The binder covers a patch of a ricin B lectin domain-containing protein from Burkholderia. The patch consists of the target's C-terminal helix, rich in aromatic and aliphatic side chains, and a neighbouring stretch of loops with a short helical turn. The binder is a helical minibinder of 94 residues. All structures here are models, and every effect on binding is a prediction drawn from them rather than a measurement.

Target sequence: MSQYIIEYAAQKNFAIGVTDKMAGKSVVLLDLRKNPDPSKYIWEVQDDFTIALHSSSDNLIIDAANLTDQSPLILSTYDPDNVTKTQKWRYKDSFFKNDTNTKYCIDLDNRKVSDGSTIWVYTSNGSPAQQWILSPYSSQFVEQLTNLK

Starting binder sequence: MREYLIEILEELAKIEEKVKKKIESGDASDDFYDLLRILSFMAFVVKEYLKNPNKENEELYKKVLKAYEKIMKVLENSSDELSEDEVKRILKAL

Structure prediction before any mutation:
Amino acid sequence: MSQYIIEYAAQKNFAIGVTDKMAGKSVVLLDLRKNPDPSKYIWEVQDDFTIALHSSSDNLIIDAANLTDQSPLILSTYDPDNVTKTQKWRYKDSFFKNDTNTKYCIDLDNRKVSDGSTIWVYTSNGSPAQQWILSPYSSQFVEQLTNLK
Amino acid sequence: MREYLIEILEELAKIEEKVKKKIESGDASDDFYDLLRILSFMAFVVKEYLKNPNKENEELYKKVLKAYEKIMKVLENSSDELSEDEVKRILKAL
């Protein structure tokens, strides 16, 4: 099963993550230099289009409060028998679009590249705020070891 | 095997704590932040190998082991505080 860092495409060292590994807590933009613990920002993109926090013994996935503009992303407990439409996200061409309604995607609040910035649901518009890179964590680890020389 | 992996995690945790103390003091260069990210990744890889000893995780663990050996060689006569020179030597050796 492949494990990814979901990087903000427009700015190095920023990625989708959490400060608390609990259901109901916010999914936010992390500055990886300030948040070095990989268990807070490594994700598994699953076959049912859920995005699970890796190493979470609590089976936590990315969810949204609603499928509407400016609805913040949160962690929810994964129930594989009852995956809702706010929990299904398809990655293609740098975008995470909702599986049920492709009008909506995962978006960085006003392109605010800061530690802890809000990540939410927003109408697709192709802007940099909606563009993400799935980087295999194994490749990132190897790159870290080789690029610091 | 399992016991050795736990020993590596314990030693990495000691080094991480020294780096964190330097960062918290406000006296740390960017090299300390770079080292902390590397140490945190190394610990994560070892934990994943302990949990799931498959071939992919074993290959990553082998890279961690090489890096760990280099770090420990730099620090073999080190004091309780981690110096800027030691951090630079670690990063250069990796």

At the start, the binder's helix 2 makes most of the contacts, with helix 3 and the C-terminus at the edges. Substitutions always refer to the binder. Each candidate is built on, and compared with, the parent sequence, meaning the best design up to that point.

## Candidate 1

Y33F, F44Q and L60V together read as a large predicted loss for binding. The candidate has no reliable pose, so its contacts are unknown. In the parent, binder F44 lies against target P38, S39, I42, H54 and Y137, and binder L60 against target Y137 and S138. A polar glutamine and a shorter valine plausibly cover this surface poorly. Binder Y33 only grazes target R33.

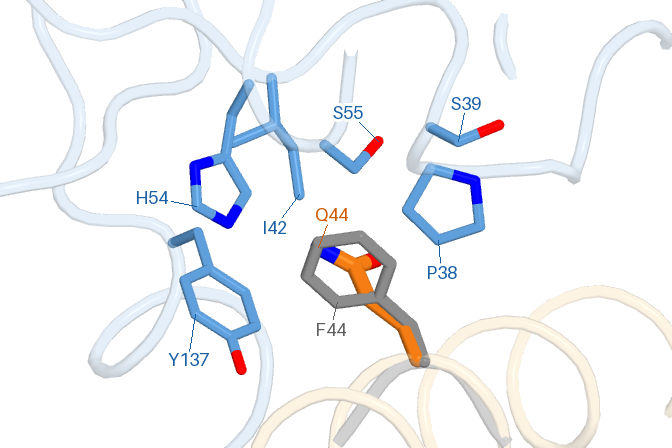
F44Q, laid onto the parent's pose, near target P38, I42, H54 and Y137, with the old side chain gray, the new one orange and target residues blue. The close-ups each come from a single predicted structure, whose polar contacts are dashed; only those that persist from model to model count as bonds in the text.

## Candidate 2

With D30Y, F41L and F44L, predicted binding goes down sharply. No dependable pose emerges. Tyrosine cannot keep binder D30's salt bridge to target R33, and the leucines replace both central rings, including binder F41, which rests on target I5, P38, Y137, F141 and Q144. Any of the three could be responsible.

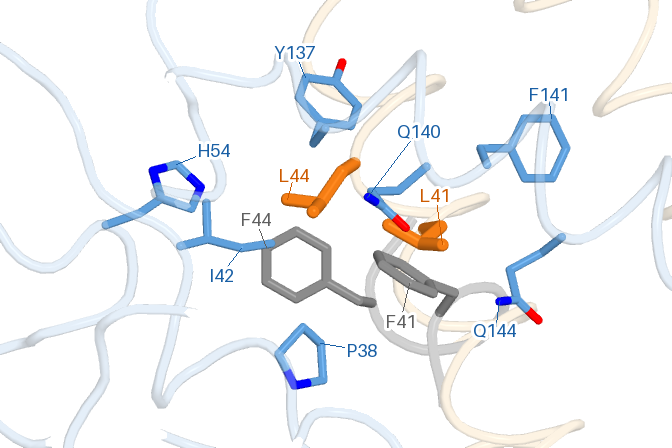
F41L and F44L beside target P38, I42, H54, Y137 and F141.

## Candidate 3

The predicted effect of D34N and F41Y on binding is negative. Binder N34 packs against target L148 as the aspartate does. The new tyrosine keeps target I5, F141 and Q144 but loses P38 and Y137, and binder V45 loses target Y137 and F141. The added hydroxyl may keep the ring from seating properly in this largely nonpolar site.

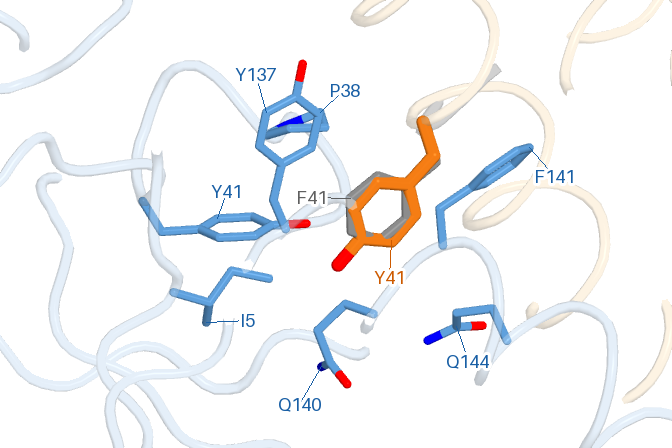
F41Y among target I5, P38, Y137, F141 and Q144.

## Candidate 4

If the binder carries S40D, E48R and L94F, it is expected to bind much less strongly. The model cannot place it with confidence. In the parent, the small binder S40 sits against target P36, and binder E48 hydrogen-bonds to target H54. A charge at the first site or a charge reversal at the second could be costly. The terminal L94 bonds to target K149 through its backbone, so the role of its side chain is unclear.

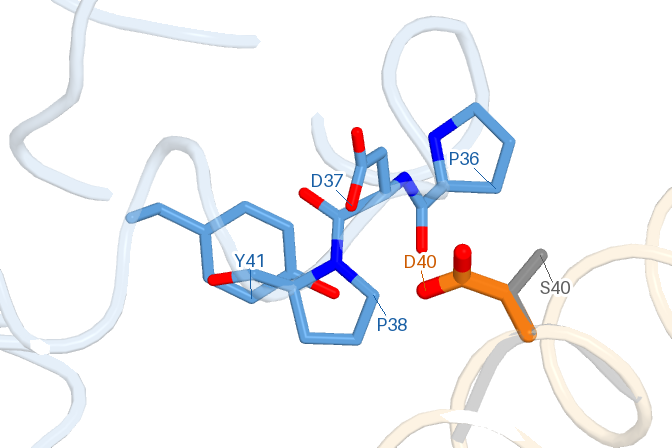
S40D, laid onto the parent's pose, near target P36, D37, P38 and Y41.

## Candidate 5

The D34F, R37H and K51L variant, modelled with the target, appears to be a far weaker binder. Its pose is too uncertain to read. In the parent, binder D34 touches target L148, binder R37 hydrogen-bonds to target N13 and lies along L32 and Q144, and binder K51 just brushes target S55. Two rigid rings a helical turn apart may fit badly here.

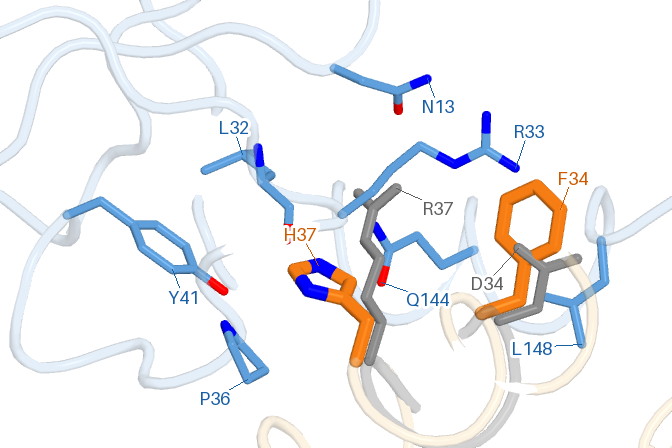
R37H and D34F near target N13, L32, R33, Q144 and L148.

## Candidate 6

R37L, E59R and L91F amount to a predicted gain for binding. Binder L37 gives up the hydrogen bond to target N13 and packs against L32 and P36, nonpolar partners that should suit leucine. Binder F91 settles on target L148, which L91 hardly reaches, while binder D34 trades L148 for a salt bridge with target R33. Position 59 makes no steady contact either way. The credit cannot be divided, but all three substitutions enter the parent sequence.

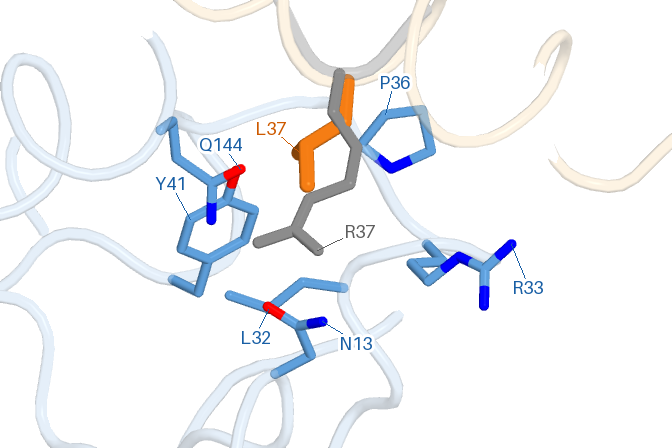
R37L beside target N13, L32, R33, P36 and Q144.

## Candidate 7

With I15A, I38L and K63I, predicted binding goes up. Binder L38 reaches target L145 as well as L148. On helix 3, K63 touches target V142, whereas I63 packs against F141. Binder D34 also regains target L148. Fuller hydrophobic coverage of the target's C-terminal helix is a likely explanation, since position 15 has no steady contact. All three are carried forward.

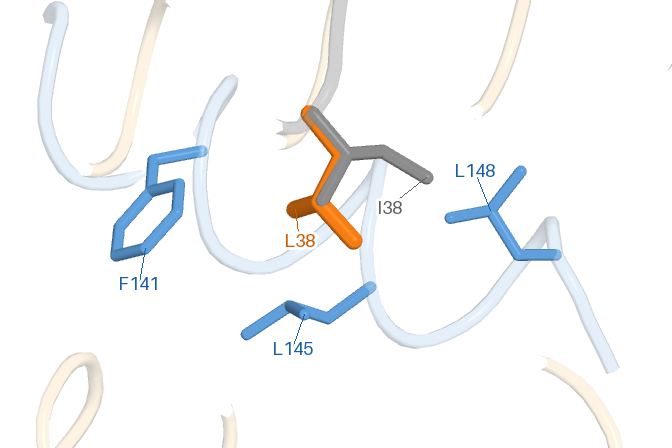
I38L against target F141, L145 and L148.

## Candidate 8

The computed effect of L37R and L94K on binding is strongly negative. Binder R37 recovers the hydrogen bond to target N13, but the pose shifts. Binder F41 leaves target I5 and P38 for S138 and L145, and binder K94 touches target N147 instead of bonding to K149. The restored hydrogen bond apparently does not make up for the displaced packing.

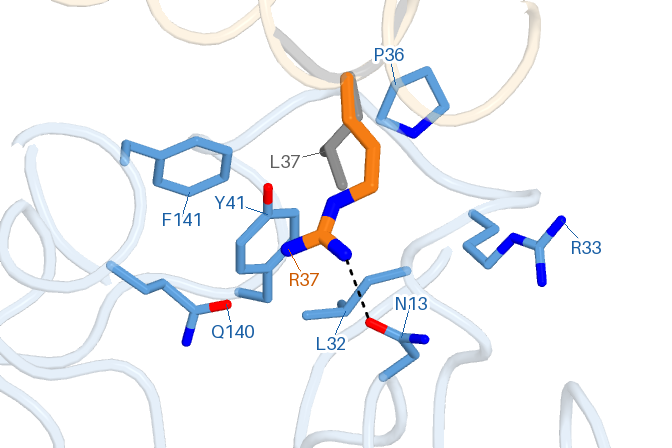
L37R near target N13, L32, R33, P36 and F141.

## Candidate 9

Given D30E, L37R and V64I, the binder is expected to hold the target far less strongly. Binder E30 keeps the salt bridge to target R33. Binder R37 hydrogen-bonds to target N13 and Q140 but loses L37's packing on P36 and Q144. Binder I64 loses valine's contact with target F141, and binder D34 and L38 both come off target L148. Arginine is common to this loss and the previous one, suggesting that position 37 is better left nonpolar.

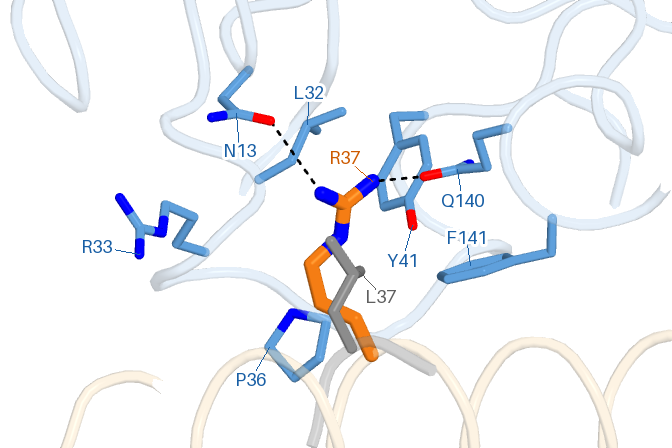
L37R beside target N13, L32, P36 and Q140.

## Candidate 10

Modelled in complex, the F41Y, R59M and F91L variant looks like a much weaker binder. As in candidate 3, the tyrosine loses target P38 and Y137, and the backbone hydrogen bond to Y137 goes too. Binder L91 still touches target L148, and M59 drops only a marginal contact with target S138. The repeated pattern points to the tyrosine, though neither candidate tests it alone.

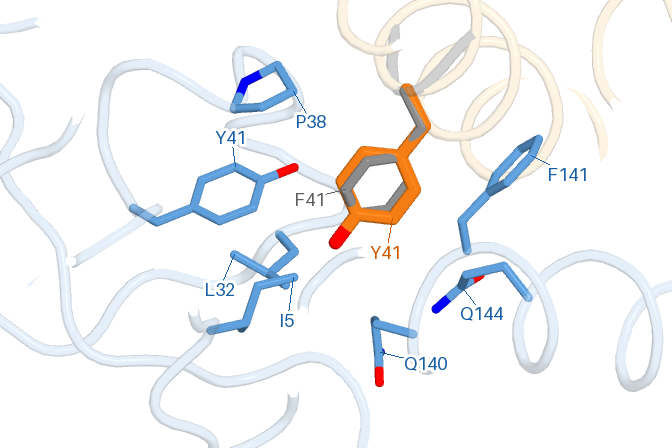
Binder F41Y among target I5, P38, Y41, Q140, F141 and Q144.

## Candidate 11

D34E, L38Y and L94Y come out as a heavy predicted loss for binding. Binder E34 keeps neither the salt bridge to target R33 nor the contact with L148. Binder Y38 leaves target L148 and hydrogen-bonds to Q144, while binder Y94 lies on target N147 and L148. The pose shifts, pulling binder F41 off target I5 and P38. The larger side chains may be pushing helix 2 out of register.

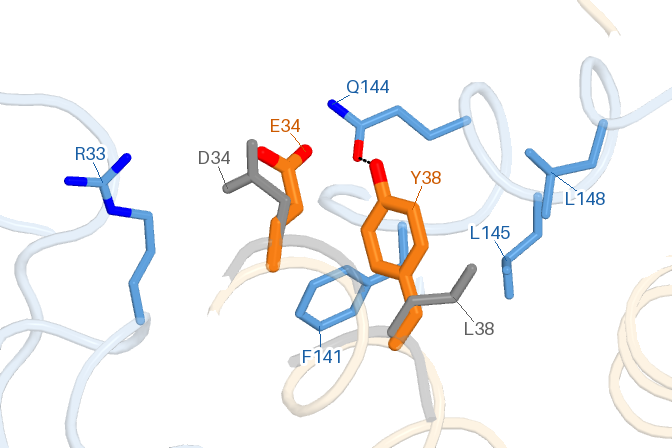
L38Y and D34E near target R33, F141, Q144, L145 and L148.

## Candidate 12

With D27K and S29T, predicted binding stays about where it is. Both lie in a binder loop with no steady target contact, before or after. The backbone hydrogen bond from binder L94 to target K149 disappears, which suggests that it contributes little. The parent sequence is retained.

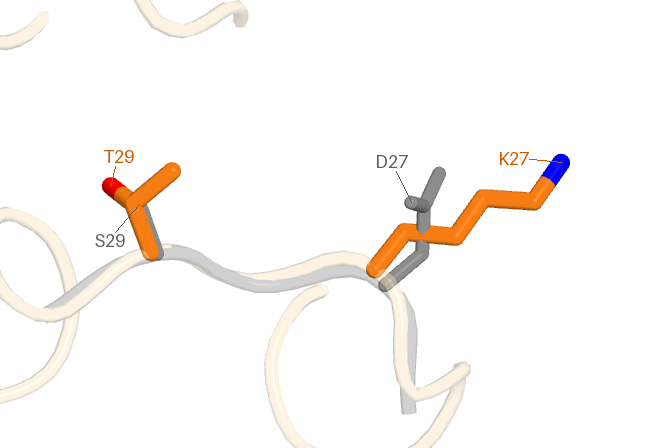
D27K and S29T, with no target residue close enough to be drawn.

## Candidate 13

The modelled effect of E11D, F41W and E69K on binding is roughly neutral. Binder W41 keeps phenylalanine's partners, including target P38 and Y137, and adds contact with Q140 and a hydrogen bond to target Y41. Binder D34 loses target L148, and positions 11 and 69 have no steady contacts. Since tryptophan fits, bulk alone is unlikely to explain the tyrosine results. The parent is unchanged.

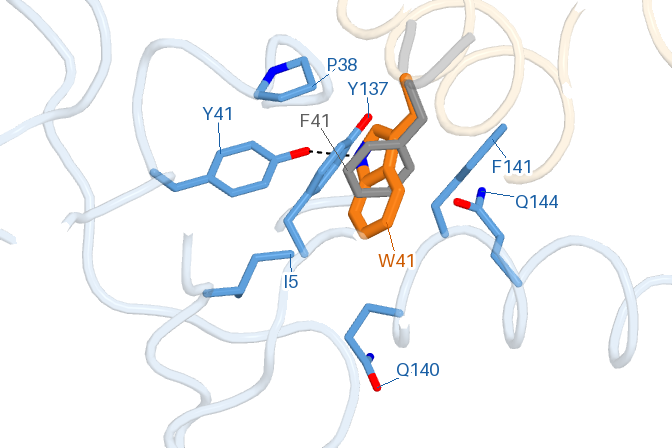
Binder F41W among target I5, P38, Y41, Y137, F141 and Q144.

## Candidate 14

If the binder takes F41M and V87I, it is predicted to bind more strongly. Binder M41 holds target P38, Y137 and F141 but gives up I5, Y41, Q144 and the backbone bond to Y137. Position 87, in helix 4, has no steady contact before or after. The contacts do not explain the gain; flexible methionine may fit with less strain, or isoleucine may firm up the binder's fold. Both join the parent sequence.

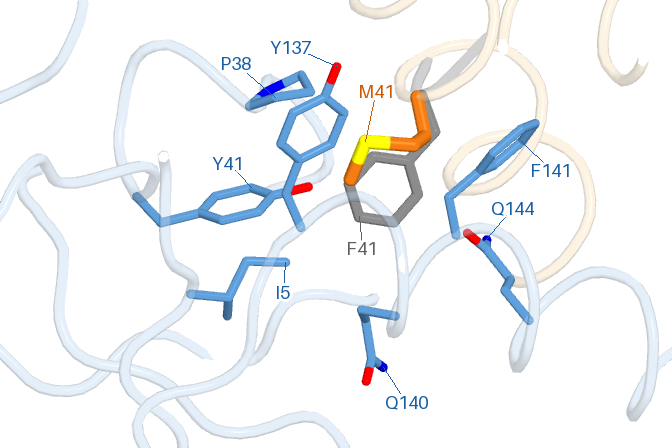
F41M beside target P38, Y137, F141 and Q144.

## Candidate 15

The V45K and L94E variant, modelled on the target, seems a far weaker binder. Binder K45 keeps valine's contact with target F141, adds Y137 and hydrogen-bonds to S138. Around it, binder F44, L60 and I63 lose target I42, Y137 and F141, respectively. A long, charged side chain probably disrupts this hydrophobic cluster. Binder E94 loses only faint contacts with target L148 and K149.

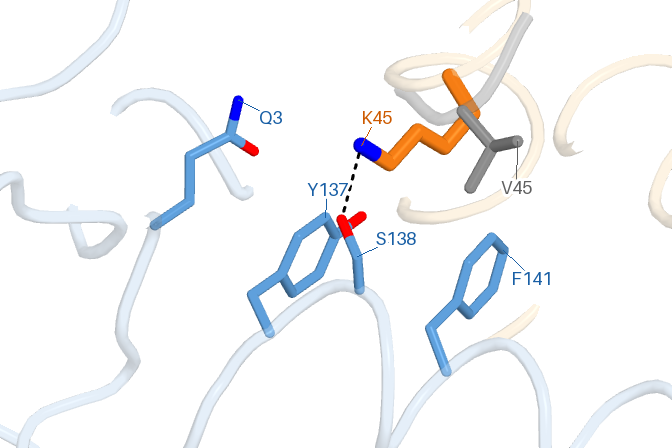
V45K near target Q3, Y137, S138 and F141.

## Candidate 16

K18R, L37F and F91L register as a predicted loss for binding. Binder F37 keeps target L32 but swaps P36 for Q144, and binder L60 loses target Y137. Binder L91 still reaches target L148, and position 18 has no steady contact. The ring may fit position 37 less well than leucine, or the smaller residue at 91 may cover L148 less fully.

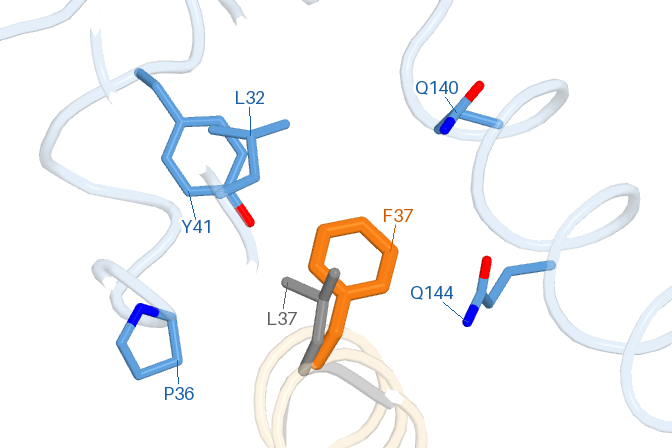
L37F beside target L32, P36, Y41, Q140 and Q144.

## Final design and target preferences

The best design is candidate 14, which carries I15A, R37L, I38L, F41M, E59R, K63I, V87I and L91F. It is predicted to bind far better than the starting binder, and its interface is modelled with confidence.

Final binder sequence: MREYLIEILEELAKAEEKVKKKIESGDASDDFYDLLLLLSMMAFVVKEYLKNPNKENERLYKIVLKAYEKIMKVLENSSDELSEDEIKRIFKAL

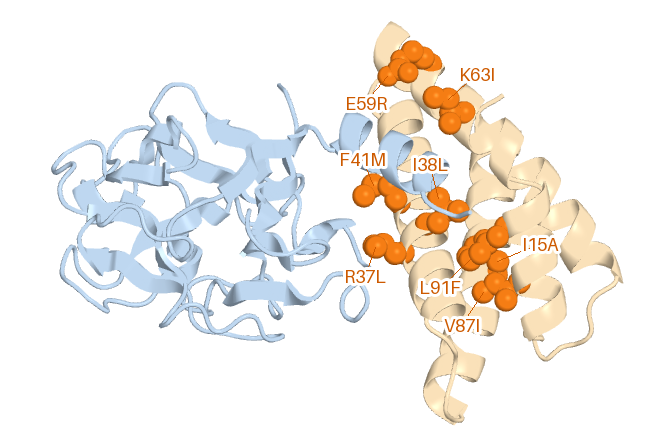
The whole final complex, with the target pale blue, the binder pale orange and the side chains that differ from the start as orange spheres.

The predictions favor a continuous hydrophobic face on helix 2, supported by helices 3 and 4. Most substitutions come in groups, so preferences at single positions are inferences.

At the centre, binder position 41 does best with a nonpolar side chain that stays on target P38, Y137 and F141. Methionine appears in the best design, and phenylalanine and tryptophan are tolerated. Binder F44 spans target P38, I42, H54 and Y137, while binder M42, V45, L60, I63 and V64 enclose target Y137 and F141. On either side, the models favor leucine at binder 37 for target L32 and P36, leucine at 38 for target L145 and L148, and phenylalanine at 91 for target L148.

Charged residues are favored at the rim, where binder D30 and D34 pair with target R33 and binder E48 hydrogen-bonds to target H54.

The predictions argue against tyrosine at binder 38 or 41, arginine or rings at 37, charges at 40 or 45, and replacing F44 with leucine or glutamine. Every change to binder L94 also falls in a losing candidate, though its own role is unresolved. Above all, they disfavor gaining a hydrogen bond at the expense of the central hydrophobic packing.